# Tuning an antibody Fv against a DUF2513 protein

The starting design is an antibody Fv whose heavy chain (HC) and light chain (LC) sit against a mostly helical, highly charged surface of a DUF2513 domain-containing protein from Pseudomonadota.

Starting design: VH: QVQLQESGAGLVKPSETLSLTCGVAGGLIRFSRWSWIRQPPGKGLEWIGEIELDASKKYNPSLKSRVTISVDTSKSQFSLKLSSVTAADTAVYYCARRSSNSDGYSGLAYWGQGTLVTVSS VL: DIQMTQSPSILSASVGDRVTITCRASQSVYDALAWYQQKPGKAPTLVIYDASNLQSGVPSRFSGTESGTEFTLTISSLQPDDFATYYCQQDYSSPYTFGQGTKLEIK

Target: MKLDKDLVRQILLTIESNDQPPLGWMTLKIDGHSPEFVSYQVMQLHDAGFIVGEKLGGLNHFEWQPKRLTYKGHEFLDTVRDGEIWRRTKAGAEKAGVAGLGVLLELGKAYGKEVLKEKLGIELP

The two are predicted to dock like this:
């Protein structure tokens, strides 16, 4: 199973949209993806420190559920929330042949500065 | 297979609000980027705005004070409201979706058939 | 706003001709450029995405190229079904502006 950049972003948005206190884990249903593939993304996001997640599966069942975003997960999501920035970030990562979430965050920050300069005339360091 | 269908009143009086709904079948309303485009009779295409639920809304600055785009996930619909209309707002209105969010490609691959809205007394 | 300027506004051609329509952006849009075909009374249909990629179901006689801020739609051997109006659109930065259109007419 591979890390799916769009599914990762969708998972983070889904976790954020939950307005309940983060007292337990969430059942994710994301149409167009198998539960096992979604669980794989959740496991990877947990391992990378973007979410707090839990393994719920046993010997014959692979399941992971998120509880909440970490601060690092919030930072990533806010960086790539805008569709223009997200599209540019994915294109840049593909062109550079890189797929790590940390690299995606840095690319997103770079494109965010570019968008701010284009629309507002603000240049950030 | 995504299918889009515009609906709403075809005649709107000046100064009132134009209100259209795009019904979405065969696809997911959430995590897609949904657009409204219009075309005055015999003229070119004008982008009105775009929504991605829980992520962003973007409006053409020429219309931004008058335009609202919203999503109703329970009905699998998204809507356009354009307030304070004049004869200049007479156009065919299209709803559309990008080809794929997962690949991040350009272009609007899915279009409704369009609906004419006439602004007249 | 990024302005998209198409040329020509009207192009007269015969079946079998090679035709070229250009679109110039007022600033860099990288490859975030799409081409649409529109027939009278119909919605636009996507022909080219990301400046040079052929949309599924579109005949191989259509192609797109880019050079800096100039984008070109080419039809290598014009067919009767290709007489329509063509629009480019940038979707690099909102508002996602269209060109004014090129009407391709039978000569």
């Amino acid at each position: 199973m591979k890390l799916d950049k769009d599914l990762v972003r969708q998972i983070l948005l889904t976790i954020e949209s939950n307005d309940q206190p983060p007292l337990g884990w969430m059942t994710l249903k994301i149409d167009g993806h198998s539960p096992e593939f979604v669980s794989y993304q959740v496991m990877q996001l947990h391992d990378a420190g973007f979410i707090v997640g839990e393994k719920l599966g046993g010997l014959n069942h692979f399941e992971w559920q998120p509880k909440r975003l970490t601060y690092k997960g919030h930072e990533f999501l806010d960086t790539v929330r805008d569709g223009e920035i997200w599209r540019r970030t994915k294109a840049g990562a593909e062109k550079a042949g890189v797929a790590g979430l940390g690299v995606l965050l840095e690319l997103g920050k770079a494109y965010g500065k570019e968008v701010l300069k284009e629309k507002l005339g603000i240049e950030l360091p | 297979q995504v299918q889009l269908q515009e609906s709403g009143a075809g005649l709107v009086k000046p100064s009132e609000t134009l209100s259209l709904t795009c019904g979405v079948a065969g696809g997911l309303i959430r995590f897609s980027r949904w657009s409204w485009i219009r075309q005055p009779p015999g003229k070119g295409l004008e982008w009105i705005g775009e929504i991605e639920l829980d992520a962003s809304k973007k409006y053409n600055p020429s219309l931004k004070s008058r335009v609202t785009i919203s999503v109703d996930t329970s009905k699998s619909q998204f809507s356009l409201k354009l307030s304070s209309v004049t004869a200049a707002d007479t156009a065919v209105y299209y709803c559309a979706r990008r080809s794929s969010n997962s690949d991040g490609y350009s272009g609007l691959a899915y279009w409704g058939q369009g609906t004419l809205v006439t602004v007249s007394s | 706003d990024i302005q998209m300027t198409q040329s020509p506004s009207i192009l007269s051609a015969s079946v079998g001709d090679r035709v070229t329509i250009t679109c110039r952006a007022s600033q860099s849009v990288y490859d975030a450029l799409a081409w649409y075909q529109q027939k009278p009374g119909k919605a636009p249909t996507l022909v080219i995405y990301d400046a040079s990629n052929l949309q599924s179901g579109v005949p191989s006689r259509f192609s797109g190229t880019e050079s800096g801020t100039e984008f070109t739609l080419t039809i290598s051997s014009l067919q009767p079904d290709d007489f329509a109006t063509y629009y480019c659109q940038q979707d690099y930065s909102s508002p996602y502006t269209f060109g004014q259109g090129t009407k391709l007419e039978i000569k």

Every structure here is predicted, and every outcome is computed from those structures rather than measured. Binder residues carry an HC or LC prefix, and unprefixed residues belong to the target. Numbering runs sequentially along each chain.

HC Phe31 rests on Gln10 and Leu13, while CDR-H2 reaches Arg9 and the stretch from Arg81 to Glu84. LC Asp31 and LC Asp50 form salt bridges with Arg87, and CDR-L3 hydrogen-bonds to Glu84, Arg88, Glu114, Glu118 and Lys119. Each step is built on and compared with the best design so far, and its mutations are kept only if it ranks higher.

## Step 1: HC S56Y

Q: HC Ser56, in CDR-H2, makes no lasting contact with the target. What happens when it becomes tyrosine?

A: The variant ranks lower. It cannot be placed reliably on the target, so its contacts are unknown. There may be too little room here for an aromatic ring.

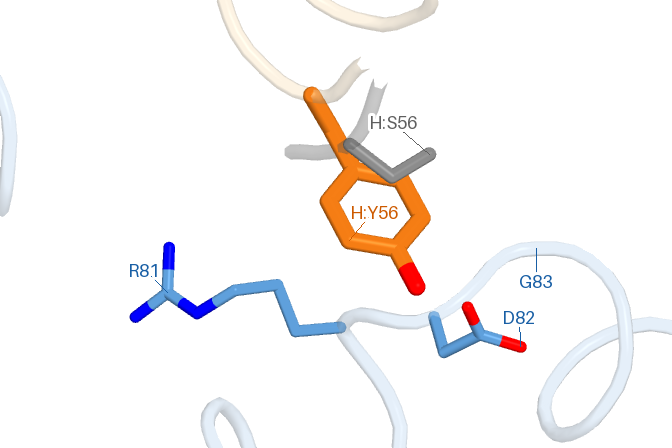
HC S56Y is overlaid on the earlier pose near Arg81, Asp82 and Gly83, with the old side chain gray, the new one orange and target residues blue. Only one of the repeated predictions is pictured each time, with dashes for its possible hydrogen bonds; a bond that most other predictions lack is treated as absent in the text.

## Step 2: LC A32D

Q: LC Ala32, in CDR-L1, just grazes Arg87. How does aspartate fare there?

A: The mutation is computed to be unfavorable, and the binding geometry becomes uncertain. An acid near arginine looks attractive, but a carboxylate may be costly to bury unless it is aligned for a salt bridge.

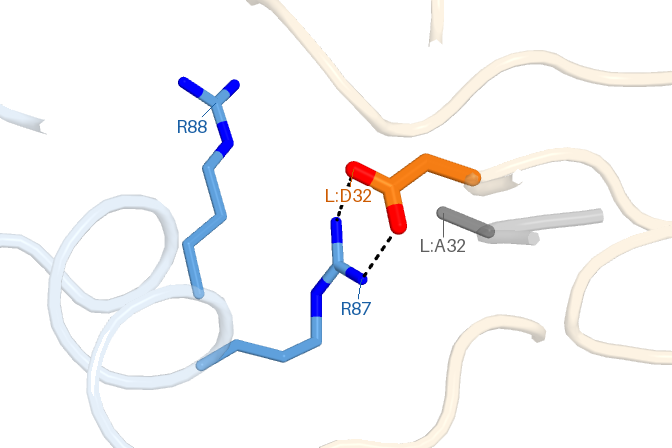
LC A32D is shown with Arg87 and Arg88.

## Step 3: HC S56E

Q: What if HC Ser56, which lacks a steady partner, becomes glutamate?

A: This design underperforms in silico and yields no dependable pose. Repulsion from Asp82 could contribute, but since tyrosine also ranks lower, limited space is the simpler shared explanation.

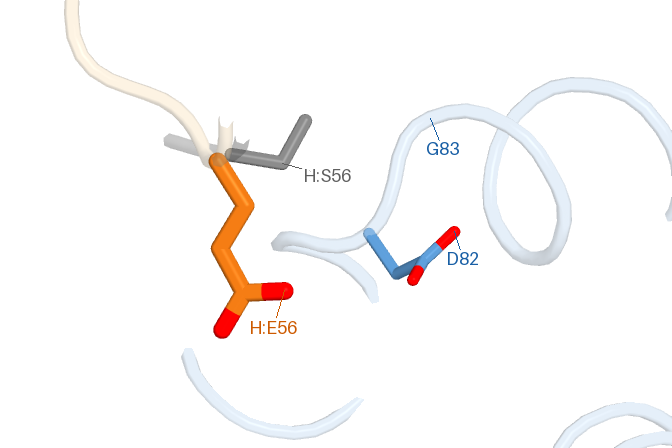
HC S56E appears beside Asp82 and Gly83.

## Step 4: HC R30A, HC E52Y, HC D54S, LC Y30N

Q: HC Arg30 hydrogen-bonds to Ser17, HC Glu52 forms a salt bridge with Arg9, HC Asp54 has a backbone hydrogen bond with Arg81, and LC Tyr30 hydrogen-bonds to Glu114. How do these replacements rank together?

A: They rank lower, with no clear placement on the target. Losing the charge pair with Arg9 is a plausible cause, though no mutation is isolated.

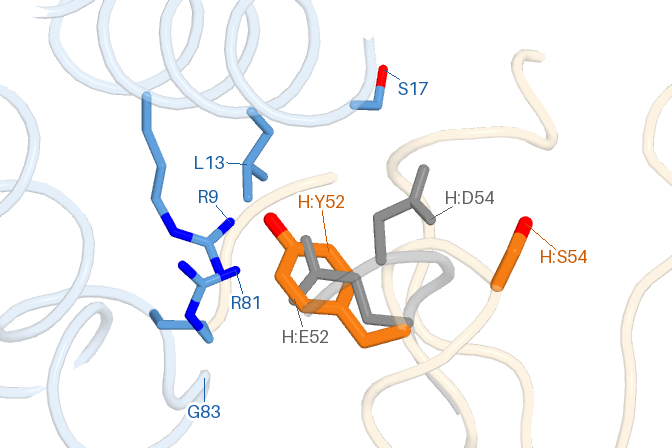
HC E52Y and HC D54S are laid onto the earlier pose near Arg9, Leu13 and Arg81.

## Step 5: HC R30L, HC R33Q, LC A32E, LC D91W

Q: In CDR-H1, HC Arg30 bonds to Ser17 and HC Arg33 lies against Gly83. LC Ala32 and LC Asp91 both brush Arg87. What does this set do?

A: It is computed to be unfavorable, and its contacts cannot be assigned. Glutamate and tryptophan both add bulk beside Arg87 and may crowd it.

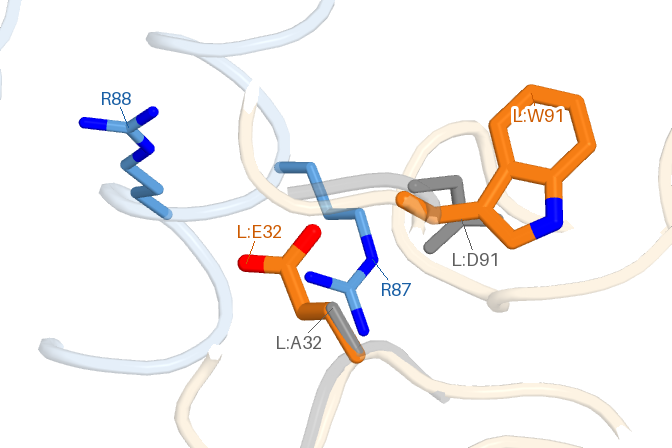
LC A32E and LC D91W are superimposed on the earlier pose by Arg87 and Arg88.

## Step 6: HC E52V, HC G104Q, LC Y30N, LC Y92N

Q: HC Glu52 pairs with Arg9, HC Gly104 in CDR-H3 has a backbone hydrogen bond with Arg87, and LC Tyr30 bonds to Glu114. LC Tyr92, in CDR-L3, hydrogen-bonds to Arg88, Glu114 and Glu118. What follows from replacing them?

A: The variant underperforms in silico, leaving its pose unresolved. Valine cannot form a salt bridge, and asparagine lacks the reach and flat surface of tyrosine, so several losses may add up.

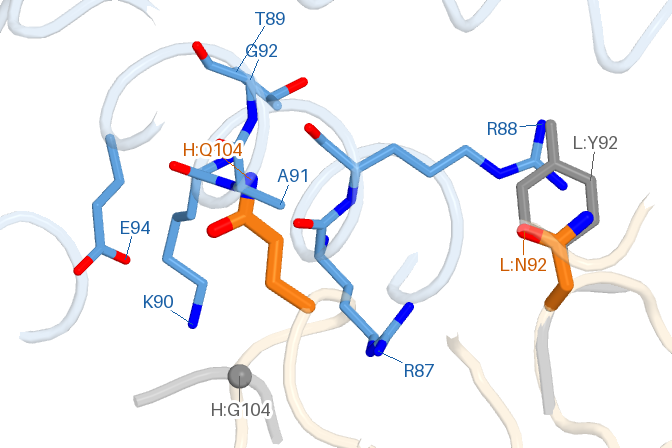
HC G104Q and LC Y92N are mapped onto the earlier pose near Arg87, Arg88, Lys90 and Glu94.

## Step 7: HC R30E, LC Y30H, LC D91R, LC Y92I

Q: Charges reverse at HC Arg30, which bonds to Ser17, and LC Asp91, which skims Arg87. LC Tyr30 contacts Glu114, while LC Tyr92 lies against Arg88 and Glu118. Where does the combination rank?

A: It ranks lower, without a trustworthy model of the complex. The new arginine may repel Arg87, and isoleucine has no hydroxyl for hydrogen bonding, but the effects cannot be separated.

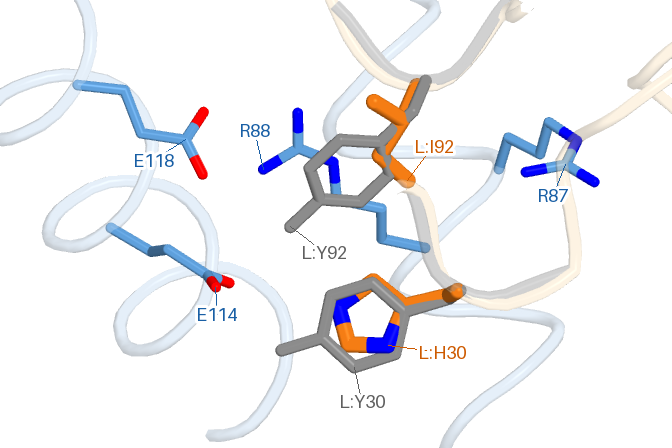
LC Y92I and LC Y30H are overlaid on the earlier pose with Arg88, Glu114 and Glu118.

## Step 8: HC R33D, LC S93E

Q: HC Arg33 rests on Gly83, and LC Ser93 lightly contacts Glu84, Glu118 and Lys119. How do acids fare at both positions?

A: The pair is computed to be unfavorable, and no reliable pose emerges. Repulsion from Glu84 and Glu118 might outweigh any attraction to Lys119.

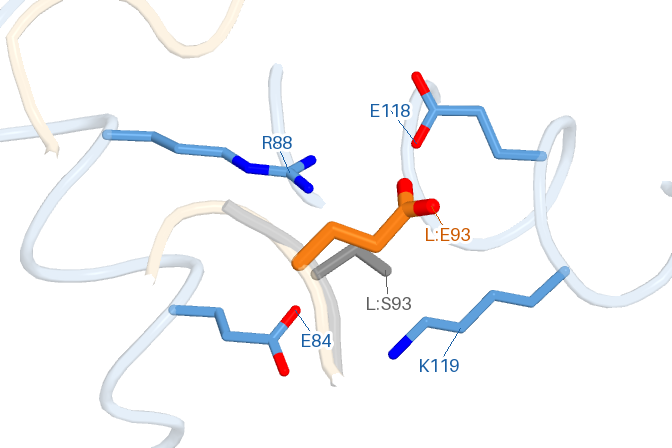
LC S93E is shown among Glu84, Arg88, Glu118 and Lys119.

## Step 9: HC F31I, HC D103G, HC G104A, LC Y96I

Q: HC Phe31 covers Gln10 and Leu13, HC Asp103 grazes Asp6 and Lys90, and HC Gly104 has its backbone bond with Arg87. LC Tyr96 both touches and hydrogen-bonds to Glu84. What is the effect of changing them?

A: The design ranks lower and cannot be positioned with confidence. Isoleucine keeps hydrophobic character, but may not replace either the broad ring of phenylalanine or the hydroxyl of tyrosine.

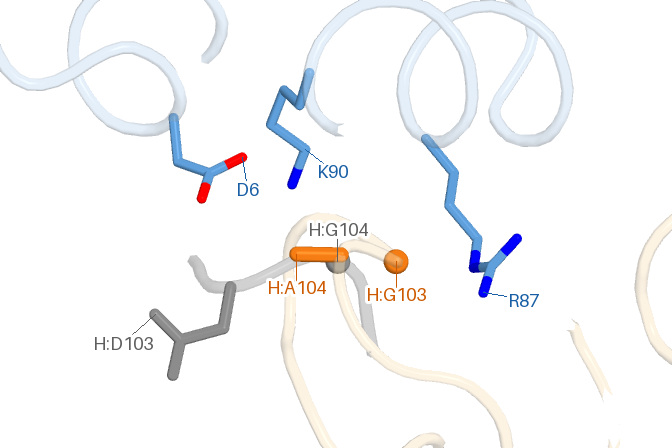
HC D103G and HC G104A are laid onto the earlier pose near Asp6, Arg87 and Lys90.

## Step 10: LC Y30D

Q: LC Tyr30, in CDR-L1, hydrogen-bonds to Glu114. What happens with aspartate in its place?

A: The variant ranks far higher and becomes the best design so far. The bond to Glu114 disappears, and LC Asp30 only brushes Arg87 and Lys95. Such light contacts do not explain so large a gain, although a negative charge probably suits these basic neighbors.

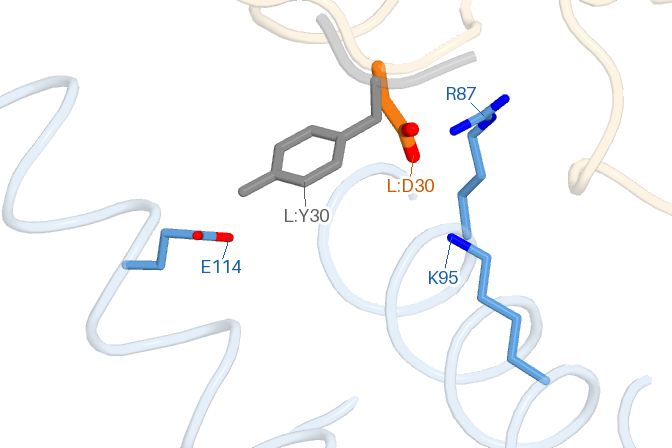
LC Y30D appears with Arg87, Lys95 and Glu114.

## Step 11: HC A55Q, HC S102Q, HC G104D, LC S94Q

Q: With LC Y30D in place, HC Ala55 skims Arg9 and Arg81, and HC Ser102 skims Asp6 and Lys90. HC Gly104 keeps its backbone bond with Arg87, and LC Ser94 hydrogen-bonds to Glu84 and Lys119. How do larger polar residues compare?

A: They underperform by a wide margin in silico, with no settled pose. One possibility is that glutamine is too long to preserve the close hydrogen bonds of LC Ser94.

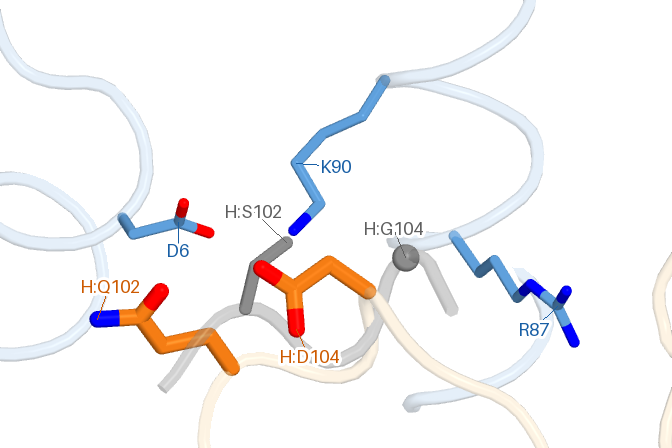
HC S102Q and HC G104D are shown near Asp6, Arg87 and Lys90.

## Step 12: HC R33H, LC D30L

Q: HC Arg33 lies against Gly83, and LC Asp30 sits at the edge of Arg87 and Lys95. What do histidine and leucine do here?

A: Together they are computed to be strongly unfavorable, and the contacts are undetermined. Removing the aspartate that helps in step 10 is the likeliest cause, though the histidine may contribute.

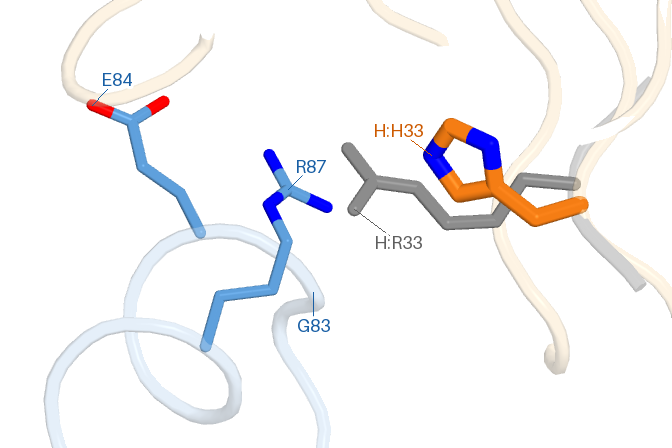
HC R33H is drawn beside Gly83, Glu84 and Arg87.

## Step 13: HC F31Y, LC D30W, LC A32G, LC S94W

Q: HC Phe31 rests on Gln10 and Leu13. LC Asp30 grazes Arg87 and Lys95, LC Ala32 grazes Arg87, and LC Ser94 bonds to Glu84 and Lys119. How does this variant rank?

A: It ranks far lower and lacks a credible pose. LC Asp30 is lost again, and tryptophan may not fit where LC Ser94 sits. The mild HC F31Y change cannot be judged separately.

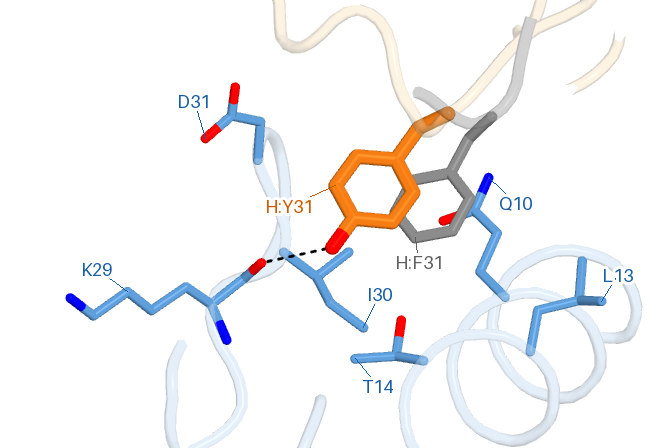
HC F31Y is shown with Gln10, Leu13, Thr14 and Asp31.

## Step 14: HC L28S, HC K58N

Q: HC Leu28, in CDR-H1, leans on the target's Asp31. HC Lys58, in CDR-H2, forms salt bridges with Asp82 and Glu84 while lying near Lys119. What comes of shortening both?

A: The design far outperforms the best design so far in silico, and both mutations carry forward. HC Ser28 only grazes Asp31, and HC Asn58 only grazes Asp82. Elsewhere, HC Ser56 gains a hydrogen bond to the Gly83 backbone, and HC Arg98 settles against Arg87 despite their like charges. LC Asp31 and LC Asp50 lose their salt bridges to Arg87, and LC Tyr92 loses a hydrogen bond to Arg88. Relieving repulsion from Lys119 may let the interface resettle, but neither mutation is tested alone.

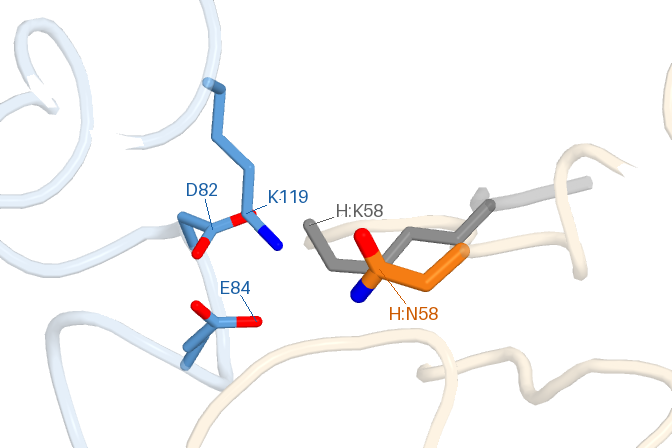
HC K58N appears with Asp82, Glu84 and Lys119.

## Step 15: HC E52H, HC N101E, HC S102R, HC G104Y

Q: HC Glu52 still pairs with Arg9. In CDR-H3, HC Asn101 has a backbone hydrogen bond with Lys90, HC Ser102 brushes Lys5, Asp6 and Lys90, and HC Gly104 skims Ala91. How does this set fare?

A: It is computed to be highly unfavorable, with no dependable placement. The Arg9 salt bridge is presumably lost, and bulky CDR-H3 residues may crowd the helix bearing Lys90 and Ala91.

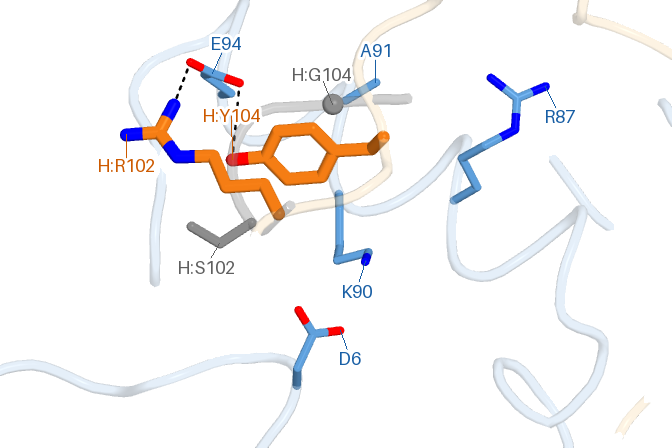
HC G104Y and HC S102R are drawn near Asp6, Lys90, Ala91 and Glu94.

## Step 16: HC R33S, HC S100D, HC S102N, HC D103E

Q: HC Arg33 now lies against Arg87, HC Ser100 has no steady partner, HC Ser102 brushes Lys5, Asp6 and Lys90, and HC Asp103 touches the like-charged Glu94. What do these mutations do?

A: The variant ranks higher, and all are kept. HC Asn102 rests on Asp6 and hydrogen-bonds to Asp4 and the backbone of Lys5 and Asp6. HC Asp100 grazes Asp6, HC Glu103 stays against Glu94, and HC Ser33 makes no lasting contact.

Arg87 exchanges its contacts with HC Ser106 and LC Asp91 for a salt bridge with HC Glu50 and a hydrogen bond with LC Tyr96, while LC Tyr92 regains its bond to Arg88. The asparagine amide and the removal of a positive charge beside Arg87 may both help, though their shares are unknown.

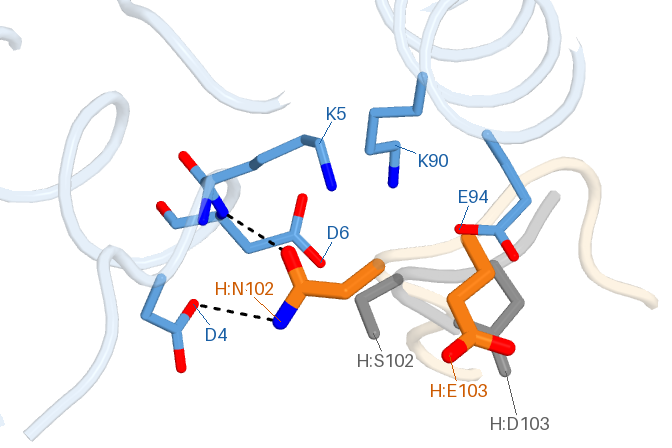
HC S102N and HC D103E are shown with Asp4, Lys5, Asp6, Lys90 and Glu94.

## The resulting design and the target's preferences

The best design overall comes from step 16 and ranks far higher than the start, with a confidently predicted interface. It carries LC Y30D plus HC L28S, R33S, K58N, S100D, S102N and D103E.

Final design: VH: QVQLQESGAGLVKPSETLSLTCGVAGGSIRFSSWSWIRQPPGKGLEWIGEIELDASKNYNPSLKSRVTISVDTSKSQFSLKLSSVTAADTAVYYCARRSDNNEGYSGLAYWGQGTLVTVSS VL: DIQMTQSPSILSASVGDRVTITCRASQSVDDALAWYQQKPGKAPTLVIYDASNLQSGVPSRFSGTESGTEFTLTISSLQPDDFATYYCQQDYSSPYTFGQGTKLEIK

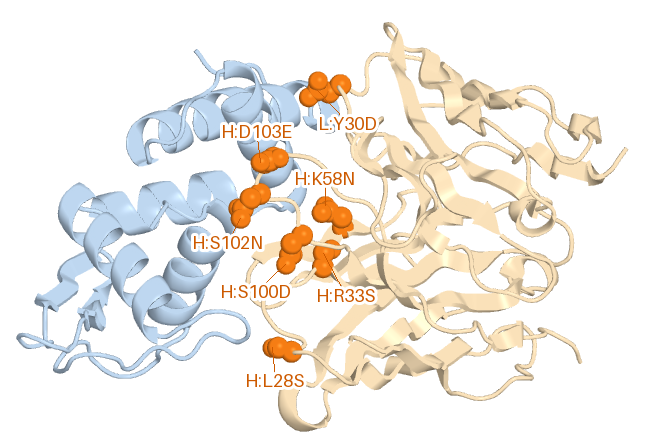
The whole final complex is shown with the target pale blue, the binder pale orange and the side chains that differ from the start as orange spheres.

The predictions favor acids placed at specific basic residues: HC Glu52 at Arg9, HC Glu50 at Arg87, and LC Asp30 and LC Asp31 at Lys95, all salt bridges in the final model. Of the retained mutations, only LC Y30D shows its computed benefit in isolation.

Aromatic residues supply much of the modelled packing, with HC Phe31 on Gln10 and Leu13, HC Tyr105 on Arg87, Arg88 and Ala91, and LC Tyr92 on Arg88. LC Tyr96 hydrogen-bonds to Glu84 and Arg87. Compact polar residues suit the close approaches: HC Ser56 at Gly83, HC Asn102 at Asp4 through Asp6, and LC Ser93 and LC Ser94 at Lys119.

The predictions disfavor large side chains at HC 56 and an acid at LC 32. More tentatively, because the evidence comes from combined mutations, they favor keeping HC Gly104, avoiding hydrophobic residues at LC 30, and using short neutral side chains at HC 33 and HC 58, where positive charges would lie near Arg87 and Lys119.